User: The site on this eukaryotic peptidyl-prolyl cis-trans isomerase mixes long, flexible charged side chains with exposed backbone and a few nonpolar groups. How can an antibody Fv repay the cost of displacing water from such a surface?

Target sequence: MASSGARRGGEEEVRASHILIKHEGSRRRASWRDPEGRVIAATTRDAAAARLRALRADILEGRARFADVAAAHSDCSSAKRGGDLGRFGRGQMQKPFEEATFALKVGEISDIVYTDSGVHIILRTG

Starting Fv: VH: QVQLVQSGAEVKKPGASVKVSCKGSGYSISFDAIHWVRQAPGQRLEWIGEIYDEIGMIKYNQKFKGRVTLTVDISASTAYMELSSLRSEDTAVYYCARDEMLSRVYGLDIWGQGTLVTVSS VL: DVVMTQSPLSLPVTPGEPASISCRSSQSLLTSVGNILLNWYLQKPGQSPQLLIYGASNRFSGVPDRFSGSGSGTDFTLKISRVEAEDVGVYYCMQNLYLPHTFGQGTKVEIK

Folding the sequences together gives this model.
């Protein structure tokens, strides 16, 4: 990691939270919400994305806090932290996730981001 | 019988590297975040880093910046910690521990037996 | 780094009596969704640490009910209502909210 040359001086880091919805195409089709993976295995990627867009709309329109939606709905264990993943630099997350996060302004919520883990929305917090 | 089984004790000279393995026995570590923690003689526990392969997340304690590499081999159900440029103060017992992501427990519920790494000139 | 401070560092106890261990965090461990990311571990002599309490107050599976945890934000307590011989060892608190995750100094509990 440190030999990558990506850390040649001051290192750029971001802080972000996310909400992950898993689906039948997720590389690991279970979560704390669905430990046997039955619901995840029955969920198409398009259905997961549609559900996540609805949740995103609720957040953007002020009907719900991002952290509360993450705690209730996210298939990532970061749900216990309101979706918080803490600070990270480049090379410390899956590439589509990293790229989307670094493109956000602090306070901004991404469009739907697709990774092998599932579908995400990302809130940059730092 | 869910266990984390670590590789055996190592004796190293300063400047060398060590790679400690941590194998999930009786289960697959694919849903785990694997943490690495060390304990120097008579000292408190010290967190080294974590790897959560499911989302590609790797986090390091900056104290070990540039010297530690965490990896997993999911097909072998094994996590690895490599610590390079060893110094005498790296002499410690090194533990792996899991944070299981399929439950609401948010603590390190299973620990490996520890691997003593001794660095002496 | 978040500093975790335990008190006392050494706790000799008489079997059957209660014991109490304090842990203070230099920053609040309360998340935005109400979870508290403070854990307690016991390291018995010659053994790996074992999880006792997570989320400040939740007993891990198989942990006897004589162990209880409490606390808010920055101040946390582990209590053992009636100490038994098998409870000897070093108790650590750990915060799991901020990077790096950090442990207290440890509290060594011994039978008098």

Expert: It needs partners for the polar groups it buries and a close fit around the rest. All structures and outcomes here are computed predictions, not measurements. H: and L: mark the binder's heavy and light chains, and unprefixed residues belong to the target. Numbering runs sequentially along each chain.

User: In CDR-H1, H:Phe31 rests against Arg28 and Ala30. What does H:F31Y do?

Expert: It is predicted to be advantageous, and this mutant becomes the running best. The ring keeps both contacts and gains a hydrogen bond to the Arg29 backbone, while H:Ile74 leaves Arg28. The added hydroxyl probably helps anchor this target loop.

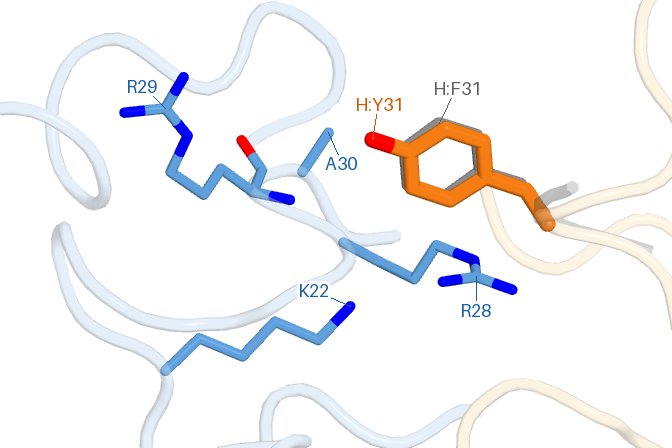
H:F31Y is shown with the old side chain in gray, the new one in orange, and target residues Lys22, Arg28, Arg29 and Ala30 in blue. These views use one predicted model apiece and draw its polar contacts as dashes; the text counts only contacts that most of the models share.

User: What if H:Y31I replaces that tyrosine beside Arg28, Arg29 and Ala30?

Expert: The prediction is severely damaging, so tyrosine stays. Isoleucine only grazes Arg28, and H:Glu54 loses its backbone hydrogen bond to Arg27. New contacts from H:Asp53 to Arg27 and H:Leu102 to Pro35 do not compensate. A short, branched side chain seems to lack the necessary reach.

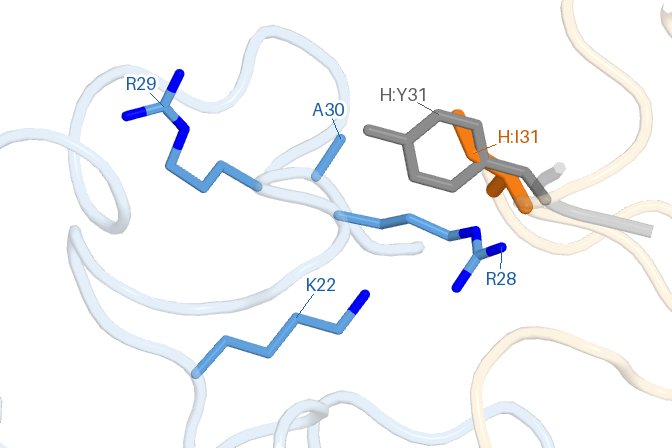
H:Y31I appears with target residues Lys22, Arg28, Arg29 and Ala30.

User: H:Tyr52 in CDR-H2 only brushes Cys76 and Ser77. How does H:Y52D fare?

Expert: It is predicted to be damaging and is set aside. Aspartate makes faint contact with Arg28 and Ser77, while H:Asp53 gains a salt bridge to Arg27 and H:Ile58 a backbone hydrogen bond to Gln92. These contacts do not explain the loss, though the ring may fill space or support its loop.

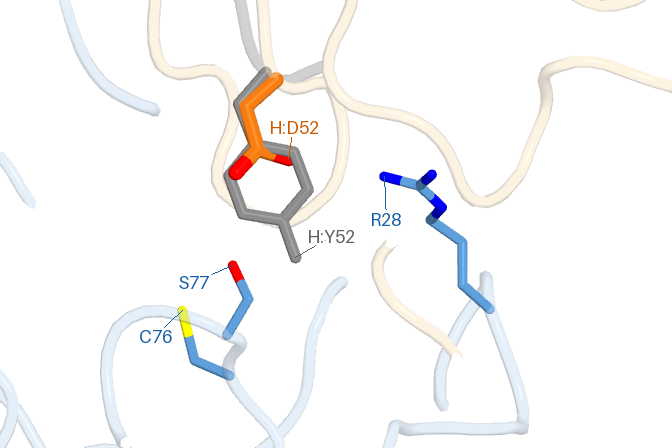
Target residues Arg28, Cys76 and Ser77 are drawn around H:Y52D.

User: H:Asp53 has a salt bridge with Arg28 and a backbone hydrogen bond to Arg27. What about H:D53P?

Expert: This substitution is predicted to be advantageous and joins H:F31Y in the running best. Proline keeps the bond to Arg27, H:Asp32 takes over the pairing with Arg28, and H:Leu102 settles against that arginine. Some contacts disappear, including the salt bridge from H:Asp99 to Lys80. Proline restricts the backbone, so it may hold the loop in a suitable shape.

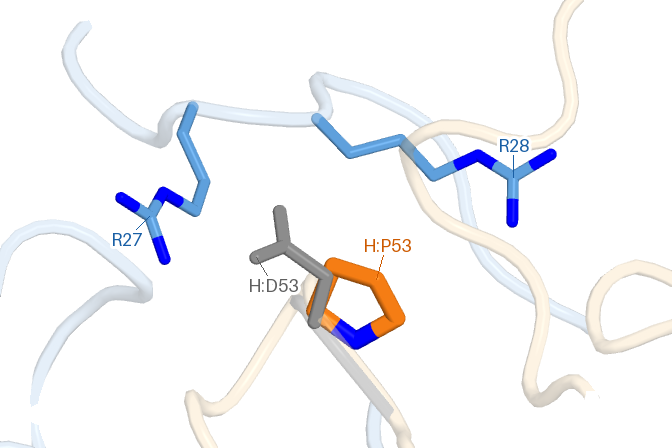
H:D53P is shown beside target residues Arg27 and Arg28.

User: In CDR-L3, L:Leu99 lightly touches Arg87. What happens with L:L99I?

Expert: It is predicted to be tolerated, with no clear change, and leucine is retained. Isoleucine has no lasting target contact, suggesting that this position contributes little in the current pose.

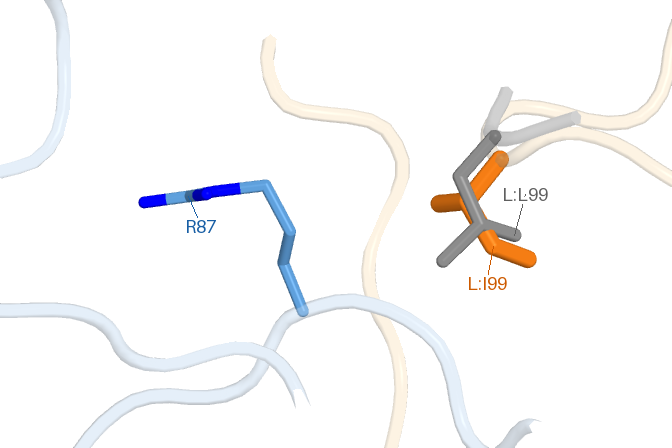
L:L99I is shown with target residue Arg87.

User: H:Met101 in CDR-H3 skims Arg28, Ser31, Trp32 and Ser77. And H:M101L?

Expert: The predicted effect is neutral, leaving the running best unchanged. Leucine skims the same residues, while H:Ile55 gains contact with Cys76 and H:Glu54 loses its bond to Arg27. Either nonpolar side chain apparently suits this loose fit.

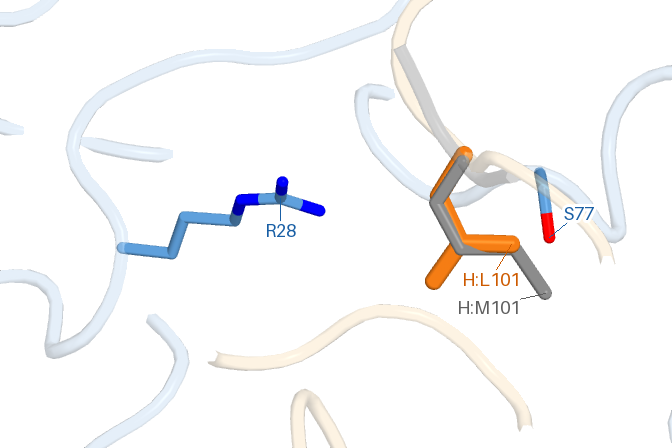
H:M101L appears with target residues Arg28 and Ser77.

User: Back at H:Tyr52, with its light contact to Cys76 and Ser77, what does H:Y52S do?

Expert: Serine is predicted to be severely damaging and is not kept. It makes no persistent target contact, H:Glu54 loses its salt bridge to Arg28, and H:Lys59 loses its hydrogen bond to the Arg87 backbone. Since both smaller replacements fare worse, the tyrosine's bulk probably helps position the rest of CDR-H2.

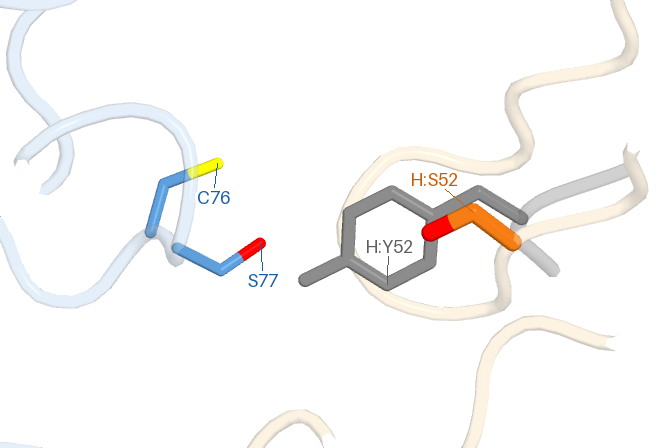
Target residues Cys76 and Ser77 accompany H:Y52S.

User: H:Pro53 makes a backbone hydrogen bond to Arg27. How does H:P53E compare?

Expert: It is predicted to be damaging, so proline remains. Glutamate keeps that bond and adds a salt bridge to Arg27, but H:Asp32 lets go of Arg28. Both acids at this position form salt bridges and both trail proline, which suggests that loop shape matters more here than charge.

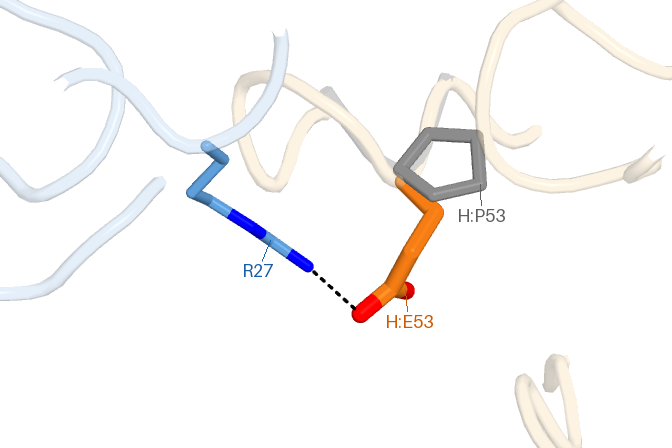
H:P53E is shown beside target residue Arg27.

User: H:Tyr106 in CDR-H3 lies against Lys80. What follows from H:Y106Q?

Expert: A damaging effect is predicted, and tyrosine stays. Glutamine still meets Lys80, while H:Glu54 loses its backbone bond to Arg27. The local contacts offer little explanation, although a ring may cover the lysine's hydrocarbon stretch better.

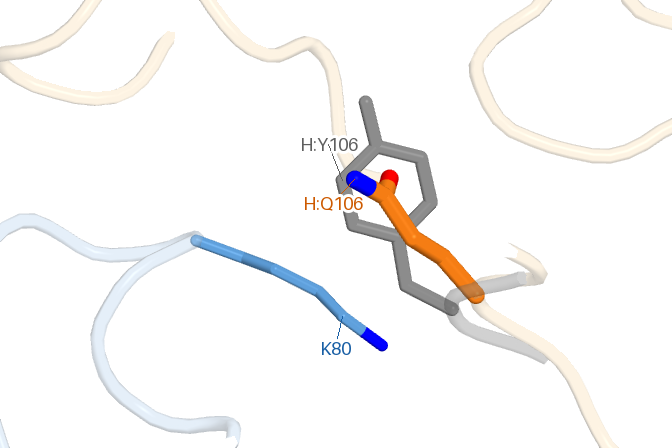
H:Y106Q appears with target residue Lys80.

User: In CDR-L1, L:Val33 sits against Ala67, Ala71, Arg81 and Gly82. What about L:V33E?

Expert: It is predicted to be advantageous and is carried into the running best. Glutamate trades those contacts for a salt bridge with Arg15, and the Fv shifts on the target. H:Tyr31 moves from Arg28 to Ser31 and Trp32, while the links from H:Asp32 to Arg28 and H:Pro53 to Arg27 disappear. The new charge pair plausibly favors this pose, but the benefit may come from the whole rearrangement.

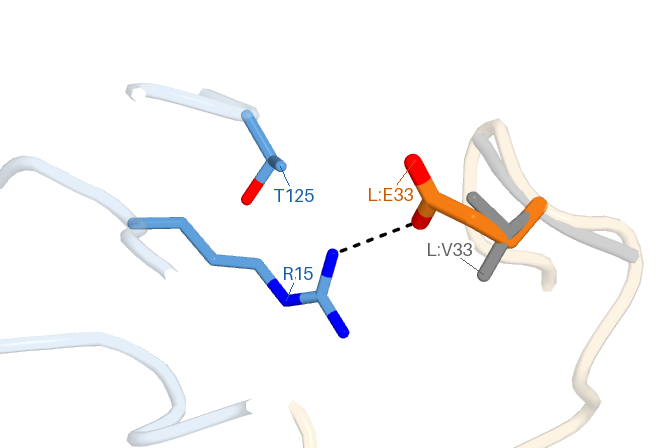
L:V33E is shown with target residues Arg15 and Thr125, with the old binder laid onto the new pose.

User: H:Tyr31 now contacts Ser31 and Trp32, with hydrogen bonds involving backbone at Ser31 and Ser77. What does H:Y31E do?

Expert: Glutamate is predicted to be tolerated, without displacing the running best. It keeps the Trp32 contact and the Ser77 bond, and a new salt bridge with Arg28 may offset the loss of Ser31.

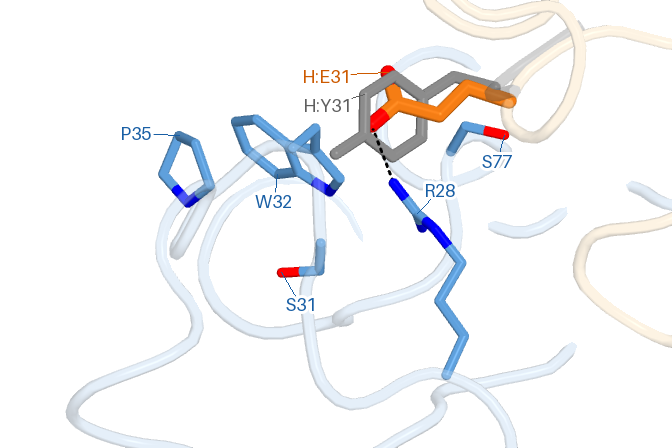
H:Y31E is drawn among target residues Arg28, Ser31, Trp32 and Ser77.

User: And H:Y31F, starting from those same tyrosine contacts?

Expert: Essentially no change is predicted, so tyrosine is kept. Phenylalanine rests on Arg28 and Ser31 and retains the backbone bond to Ser77, but loses the hydrogen bond to Ser31. The hydroxyl that helps in the earlier pose seems dispensable in this one.

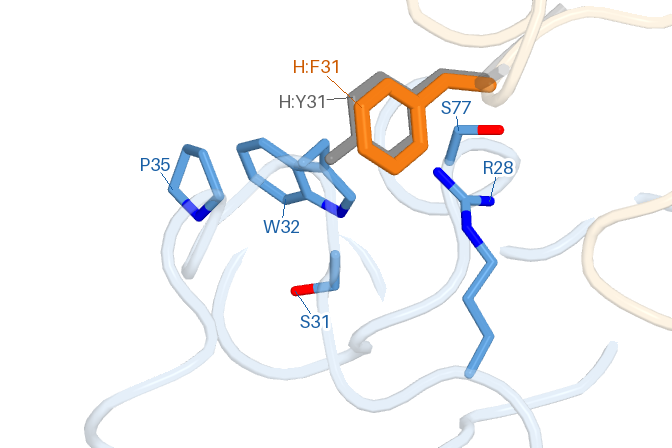
Target residues Arg28, Ser31, Trp32 and Ser77 are shown around H:Y31F.

User: Next door, H:Ser30 just grazes Arg28. How does H:S30A fare?

Expert: This mutant is predicted to be tolerated, and the running best stands. Alanine has no stable target contact, while H:Pro53 regains its backbone bond to Arg27. The serine hydroxyl probably contributes little here.

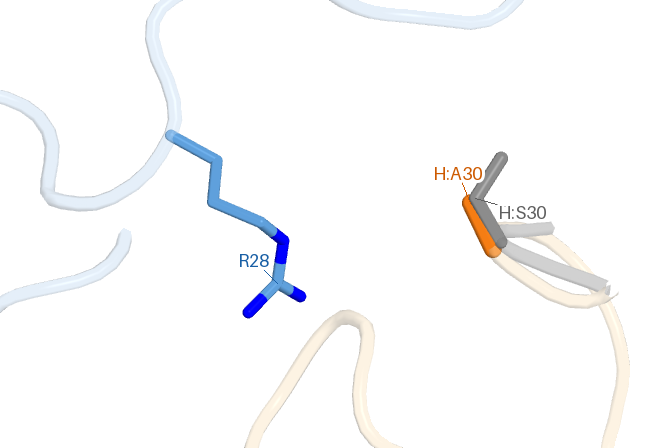
H:S30A is shown with target residue Arg28.

User: In the present pose, L:Leu99 nestles against Glu13 and Arg87. What about L:L99W?

Expert: Tryptophan is predicted to be damaging, and leucine stays. The larger ring lies on Arg81, Leu85 and Gly86, and the pose shifts. H:Tyr31 leaves Ser31 and Trp32 for Arg27 and Arg28, and H:Asp32 pairs with Arg28 again. The added bulk likely pushes the Fv into a less favorable orientation.

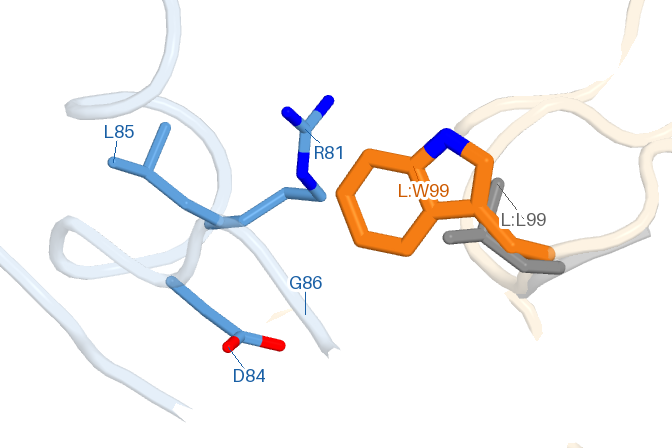
L:L99W appears with target residues Arg81, Asp84, Leu85 and Gly86, with the old binder laid onto the new pose.

User: Which mutant ranks highest overall?

Expert: H:F31Y+H:D53P+L:V33E is predicted to be far better than the start, and its interface is modelled with confidence.

Its sequence is: VH: QVQLVQSGAEVKKPGASVKVSCKGSGYSISYDAIHWVRQAPGQRLEWIGEIYPEIGMIKYNQKFKGRVTLTVDISASTAYMELSSLRSEDTAVYYCARDEMLSRVYGLDIWGQGTLVTVSS VL: DVVMTQSPLSLPVTPGEPASISCRSSQSLLTSEGNILLNWYLQKPGQSPQLLIYGASNRFSGVPDRFSGSGSGTDFTLKISRVEAEDVGVYYCMQNLYLPHTFGQGTKVEIK

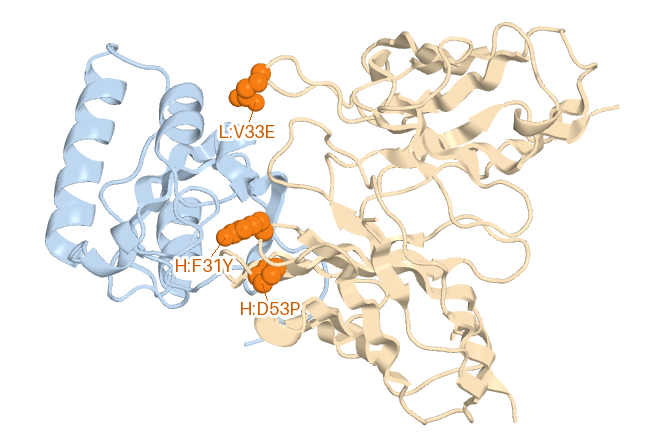
The whole complex shows the target in pale blue, the binder in pale orange, and side chains that differ from the start as orange spheres.

User: What does this target want from a binder?

Expert: The predictions favor acids placed to meet particular basic residues. L:Glu33 pairs with Arg15, H:Glu54 with Lys22 and Arg28, and H:Asp99 with Arg81, though only the first is tested by substitution. They also favor tyrosine at H:52, against Cys76, Ser77 and Leu85, and at H:106, against Arg81 and Asp84. Proline suits H:53, and a medium-sized aliphatic residue suits L:99. H:31 seems to need reach, with tyrosine, phenylalanine and glutamate comparable in the final pose.

Other modelled contacts are untested. H:Ile55 and H:Met57 cover Met93, H:Ile58 and H:Lys59 bond to target backbone, and CDR-H3 surrounds Arg81.

The predictions disfavor small polar residues at H:52, acids at H:53, glutamine at H:106 and isoleucine at H:31, all compared before the L:V33E shift, and tryptophan at L:99 after it. An added salt bridge is not enough by itself, and appears to help only when the surrounding loops still fit.